# Nanobody mutations against ion-translocating oxidoreductase complex subunit G

The target was ion-translocating oxidoreductase complex subunit G from Buchnera aphidicola subsp. Acyrthosiphon pisum.

Target sequence: MPSNIYHTFEKKSYKIKNKLLGDHKIHNLWVLFKNKKPVAAIVETTAPDGYSGAINMLVAAYFNGEIINARVLSHKETPGIGDKIDLSISNWITRFTGMYVASIEDKDFKLRKYGGKIEQFTGATITPQSVTNSIKRTVVFIKKIPFIFDFLNKGIYEYQKFFK

Starting nanobody, numbered sequentially: QVQLVESGGGLVQPGGSLRLSCAASGRTFSLSNAHETAWFRQAPGQGLEAVATIYDRGGSTYYADSVKGRFTISRDNSKNTLYLQMNSLRAEDTAVYYCAAQGADYSGTVYWGQGTLVTVSS

Folding the sequences together gives this model.
Amino acid sequence: MPSNIYHTFEKKSYKIKNKLLGDHKIHNLWVLFKNKKPVAAIVETTAPDGYSGAINMLVAAYFNGEIINARVLSHKETPGIGDKIDLSISNWITRFTGMYVASIEDKDFKLRKYGGKIEQFTGATITPQSVTNSIKRTVVFIKKIPFIFDFLNKGIYEYQKFFK
Amino acid sequence: QVQLVESGGGLVQPGGSLRLSCAASGRTFSLSNAHETAWFRQAPGQGLEAVATIYDRGGSTYYADSVKGRFTISRDNSKNTLYLQMNSLRAEDTAVYYCAAQGADYSGTVYWGQGTLVTVSS
Repeated sequence: MPSNIYHTFEKKSYKIKNKLLGDHKIHNLWVLFKNKKPVAAIVETTAPDGYSGAINMLVAAYFNGEIINARVLSHKETPGIGDKIDLSISNWITRFTGMYVASIEDKDFKLRKYGGKIEQFTGATITPQSVTNSIKRTVVFIKKIPFIFDFLNKGIYEYQKFFK
Repeated sequence: QVQLVESGGGLVQPGGSLRLSCAASGRTFSLSNAHETAWFRQAPGQGLEAVATIYDRGGSTYYADSVKGRFTISRDNSKNTLYLQMNSLRAEDTAVYYCAAQGADYSGTVYWGQGTLVTVSS
């Protein structure tokens, strides 16, 4: 994780609840500021459909949809099968850095097996596709934060009518 | 300085139609280059609701479930104008309608219009 990039930004913390984050729970959100202007966010998100269950993740992206970083925080994937989503096991997840998500219907943001551009790792399809889908949904959510920023600053965190 | 100006609101009977327009102006701003352009609404005593969105230079579209099949978002790049065609209007569509556009810069700067009132009443 290129942690040095986060040290050059001022951060503000928020609570947020949105179905694009993979469940109906409250998630932590950090908005990153450069020269007092909001430019990016880091958000806790969930891939609910991993092979062995939910996968908890952290995704950072600029508000234009460029991915800064993605990381798995926790999972129950079987060693040697689906656990290659974990950076401690494999660098597969680092391939998302610098990619863009155009929209929820971005056809390039899928595994190659499904016609997209994301290379999967050997031995698993369900889990890398689940992680890929979660990153896509999460970046779509991040791109919408500038639209809801006034609500976030008022402490409103449960406005599910904002973007699907 | 970017400005978005909505027009076309008014009073209409249930089942009627209206077309909202959102004209964008500014020396460097074009709706065709925005990452997202969208219509939002706010009913009396309610929060802000996303109604319809055009993603990425007139690519894919999104509609709220409450308006699917009745509302159509479109954009005319030659006029730098976003539209919302509203058909089969219902009382629950009564709201102030706002247009918004998100620029392509890293900060995703969002520009908002001042709103236009739509009242659906018999």

All structures and binding outcomes here were computed, not measured.

## Step 1: V110Y

Binder V110, in CDR3, rested against target P146 and F147. The V110Y variant's predicted affinity was lower than that of the parent sequence, so valine stayed. No reliable pose emerged; tyrosine may have been too large for this hydrophobic site.

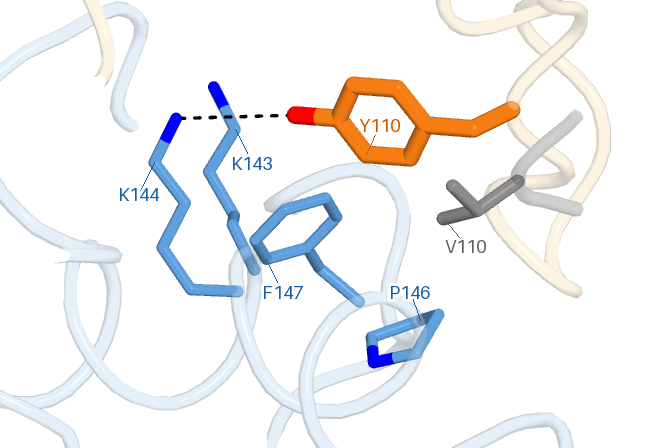
V110Y, with the old side chain gray, the new one orange, and target K143, K144, P146 and F147 blue. These views use one predicted model apiece and draw its polar contacts as dashes; a bond that most other predictions lack is treated as absent in the text.

## Step 2: Q102K

Q102, in CDR3, touched target F147 and hydrogen-bonded to the K143 backbone. With Q102K, modeled association was favored over the parent sequence, and the mutation was kept. Lysine hydrogen-bonded to the target's F63 backbone and lay against K143, P146 and F147. Its long, flexible chain probably suited the nonpolar surface while delivering an amine to the neighboring loop.

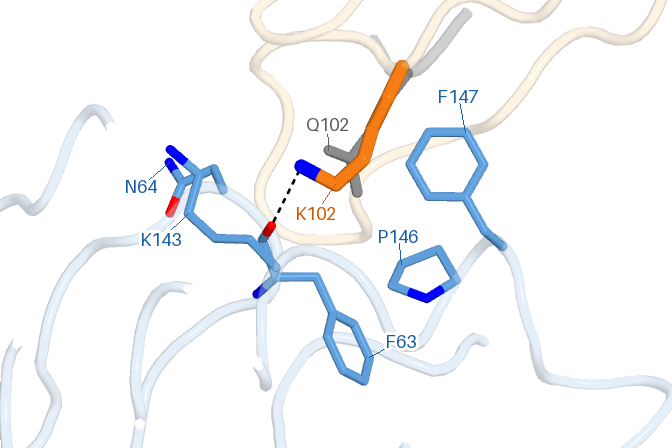
Q102K beside target F63, N64, K143, P146 and F147.

## Step 3: D105S

D105, in CDR3, now only grazed target K37 and N64. When D105S was introduced, the predicted verdict for binding was impairment, and aspartate stayed. Serine brushed target F63 and N64, while binder H35 and R57 lost contact with target Y100. A negative charge near target K37 may have helped even without close contact.

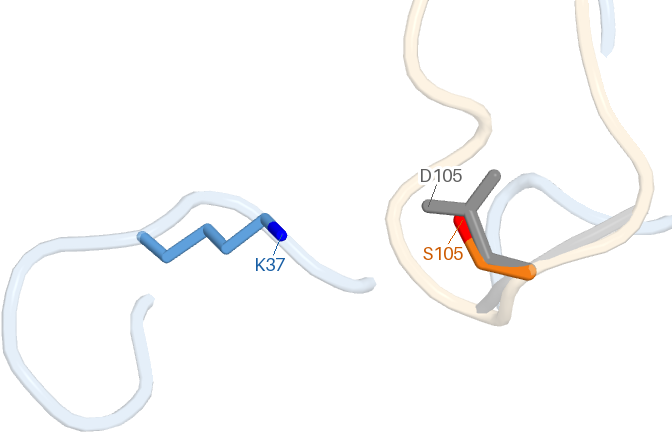
D105S near target K37.

## Step 4: R57L/T109Y/V110M

R57, in CDR2, contacted target Y100 and A102. In CDR3, T109 skimmed target K37, and V110 met target P146 and F147. Put simply, these mutations were predicted to make the binder stick far less tightly, and they were dropped. The complex could not be placed confidently. Crowding at 110 would fit step 1, but no mutation was isolated.

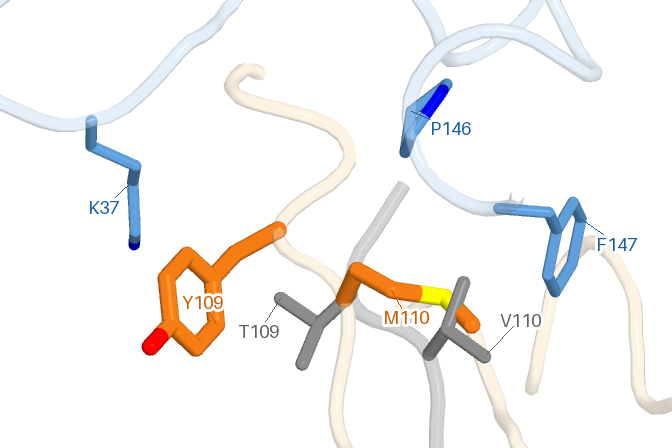
V110M and T109Y with target K37, P146 and F147.

## Step 5: Y106R

Y106, in CDR3, lay against target Y62, N64 and E66, hydrogen-bonded to E66, and paired its backbone with F63 and N64. Set against the parent sequence, Y106R was a stronger predicted binder and was carried forward. Arginine preserved the backbone pairing and the contact with target Y62, and formed a salt bridge with target E66. That charge pairing was the likely gain.

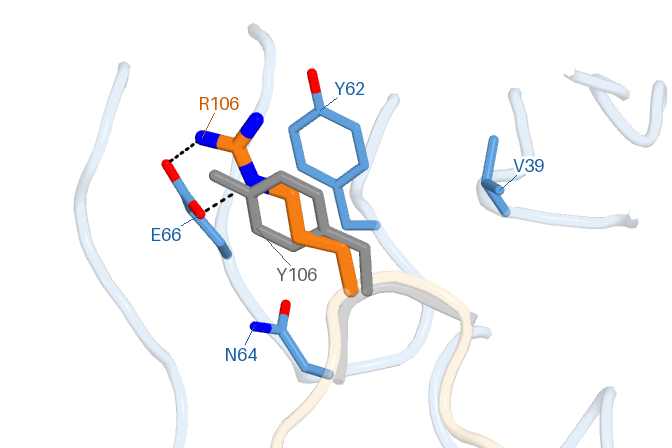
Y106R among target V39, Y62, N64 and E66.

## Step 6: R57Y

Binder R57 touched target Y100 and A102 and now formed a salt bridge with D108. When R57Y was modeled, the complex's stability was essentially unaffected, and arginine stayed. Tyrosine retained only the contact with target A102. The salt bridge perhaps contributed little, or shifts elsewhere compensated.

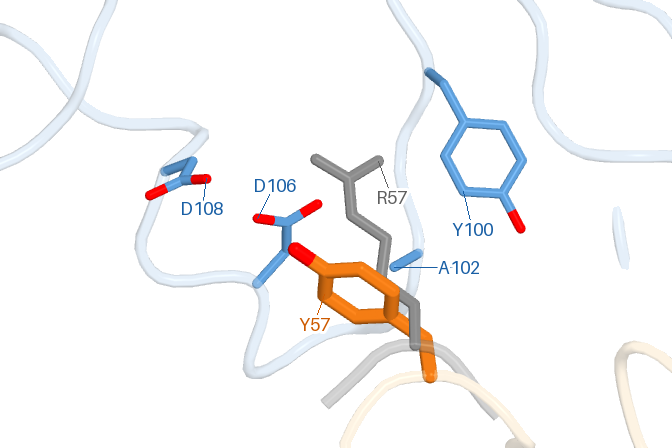
R57Y with target Y100, A102, D106 and D108.

## Step 7: K102Q/R106P/V110P

Binder K102 bonded to the target's F63 and K143 backbones and touched F147. Binder R106 engaged target Y62, F63, N64 and E66, while V110 covered target P146 and F147. The triple variant's computed affinity was far lower than the parent sequence's, and it was discarded. No dependable pose resulted. Two prolines may have distorted CDR3, but both earlier gains were also removed, so the causes were inseparable.

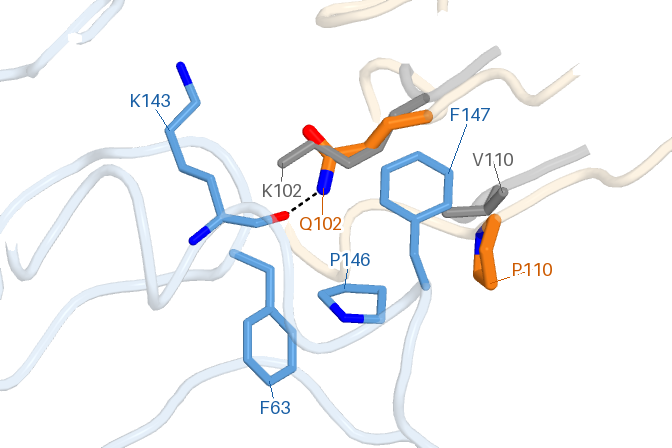
K102Q and V110P beside target F63, K143, P146 and F147.

## Step 8: R57N/S60Y/Y62W

In CDR2, R57 contacted target Y100, A102 and D108; S60 hydrogen-bonded to target S103 and touched E105; and binder Y62 leaned on target K164, bonding to its backbone. For the binder carrying all three mutations, predicted association was slightly favored, making it the parent sequence. N57 touched target A102, Y60 met target E105, and W62 kept both interactions with target K164. In CDR3, K102 regained contact with target P146. No single mutation could be credited.

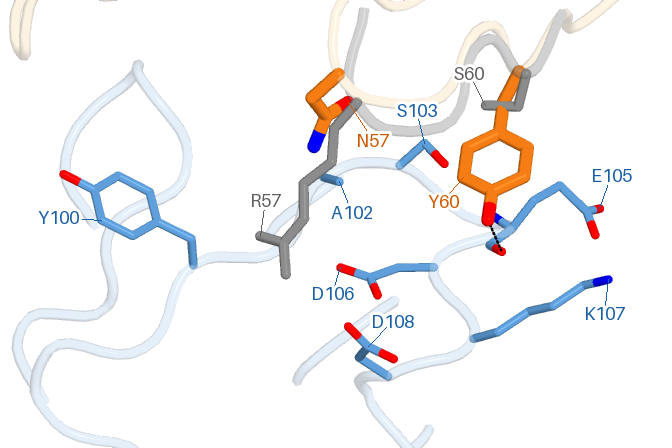
R57N and S60Y near target Y100, A102, S103, E105 and D108.

## Step 9: R106P

Binder R106 contacted the target's Y62 ring, F63 backbone and E66 carboxylate. With R106P introduced, the computed verdict was impaired binding, so arginine stayed. Proline still met target Y62 and the adjoining backbone but formed no salt bridge, the likely cost.

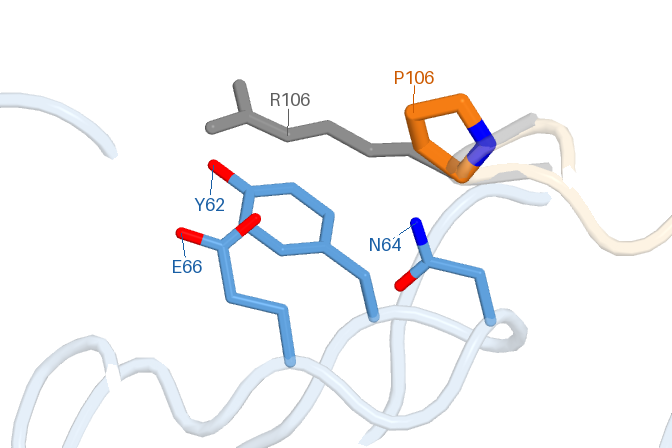
R106P with target Y62, N64 and E66.

## Step 10: K102Y

Binder K102 bonded to the target's F63 backbone and ran along K143, P146 and F147. K102Y made the modeled binder stick far less tightly and was rejected. The model gave no trustworthy pose. A rigid ring possibly could not fit where slender glutamine and lysine had.

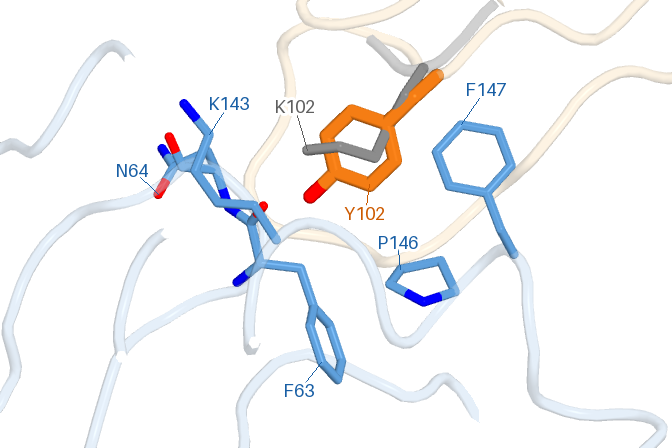
K102Y among target F63, N64, K143, P146 and F147.

## Step 11: N57W

Binder N57 touched only target A102. Against the parent sequence, N57W was a far weaker predicted binder and was not kept. Its placement was uncertain, leaving the loss unexplained by contacts. Tyrosine had been tolerated here, so tryptophan's extra bulk, or the since-altered CDR2, may have mattered.

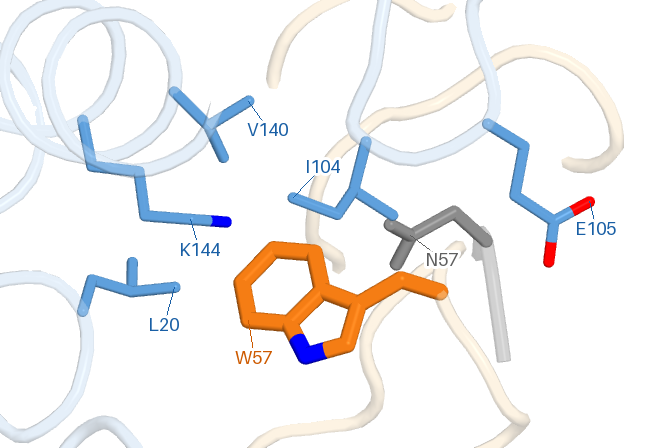
N57W, with the old binder overlaid on the new pose, near target L20, I104, E105, V140 and K144.

## Step 12: A104Y

A104, in CDR3, hydrogen-bonded through its backbone to target N64. When A104Y was modeled, the complex was about as stable as before, and alanine stayed. Tyrosine made the same bond, suggesting that this position worked mainly through its backbone.

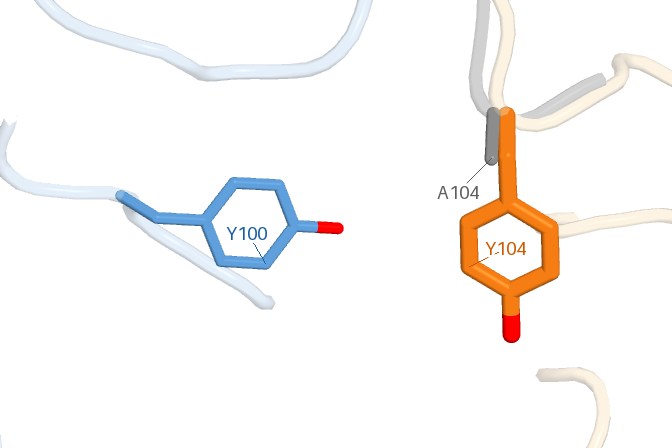
A104Y near target Y100.

## Step 13: R106L

Binder R106 held its salt bridge to target E66, alongside contacts with Y62 and F63. The R106L variant's predicted affinity was lower, and the parent sequence stood. Leucine lay against target Y62 and made backbone bonds to F63 and N64, but these apparently could not replace the charge pair.

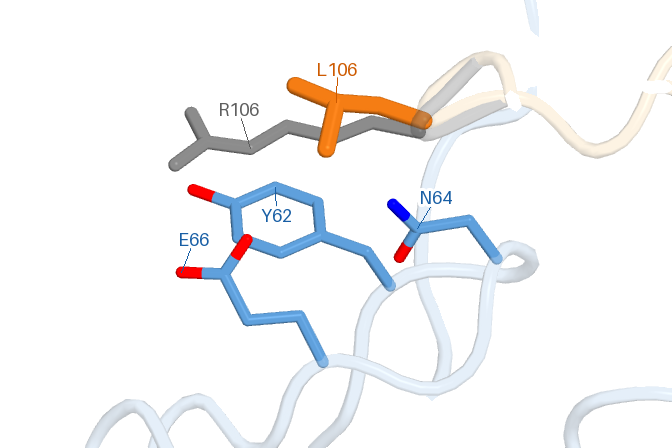
R106L beside target Y62, N64 and E66.

## Step 14: R106S

Serine next replaced the same arginine, which engaged target Y62, F63 and E66. For the binder carrying R106S, computed association was disfavored, and arginine was retained. Serine kept the contacts with target Y62 and F63 but missed E66, again implicating the salt bridge. Binder A104 also lost its bond to target N64.

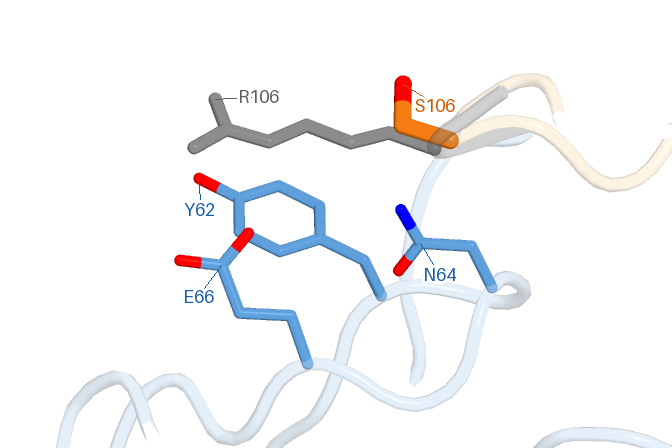
R106S with target Y62, N64 and E66.

## Step 15: W62Y

Binder W62 rested on target K164 and hydrogen-bonded to its backbone. With tyrosine restored, the predicted verdict for binding was essentially no change, and tryptophan stayed. Tyrosine made both interactions, suggesting that either ring sufficed and that Y62W had contributed little in step 8.

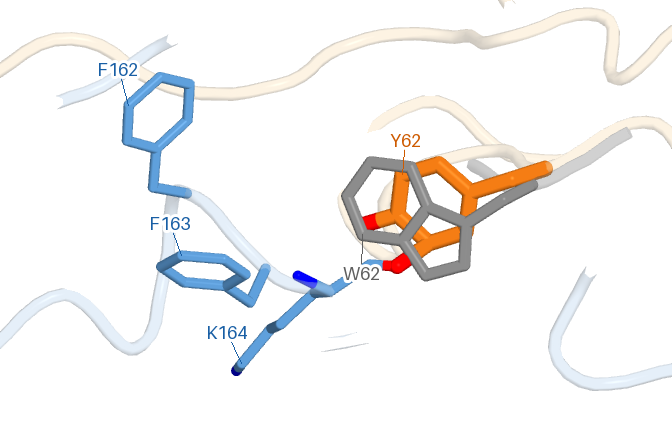
W62Y beside target F162, F163 and K164.

## The final design and what the target favored

The best design came from step 8 and carried R57N/S60Y/Y62W/Q102K/Y106R. Its predicted binding was far better than the starting nanobody's, with moderate confidence in the interface.

Final sequence: QVQLVESGGGLVQPGGSLRLSCAASGRTFSLSNAHETAWFRQAPGQGLEAVATIYDNGGYTWYADSVKGRFTISRDNSKNTLYLQMNSLRAEDTAVYYCAAKGADRSGTVYWGQGTLVTVSS

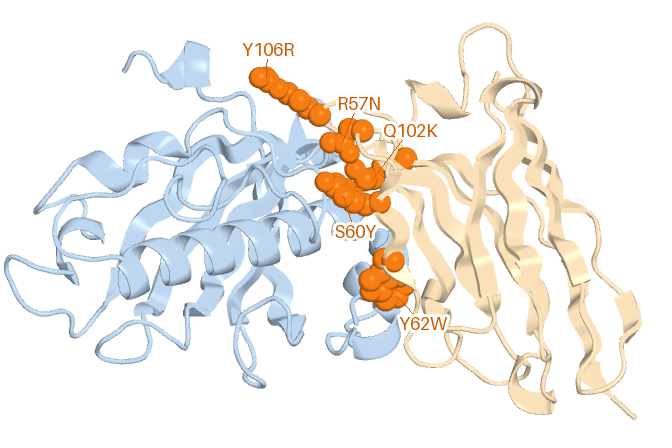
The final complex, with the target pale blue, the binder pale orange, and side chains differing from the start as orange spheres.

The predictions favored two long, positive CDR3 side chains: K102, spanning the target's P146/F147 patch and F63 backbone, and R106, pairing with target E66. They also preferred compact, hydrophobic valine at binder position 110 and aspartate over serine at 105. Framework F40, L48 and W112 covered target F147, F151 and F162, and binder E36 paired with target K144, although none of these was varied.

The binder tolerated tyrosine or tryptophan at 62, alanine or tyrosine at 104, and arginine, tyrosine or asparagine at 57. The predictions argued against tyrosine at 102 or 110, tryptophan at 57, and side chains at 106 unable to engage target E66.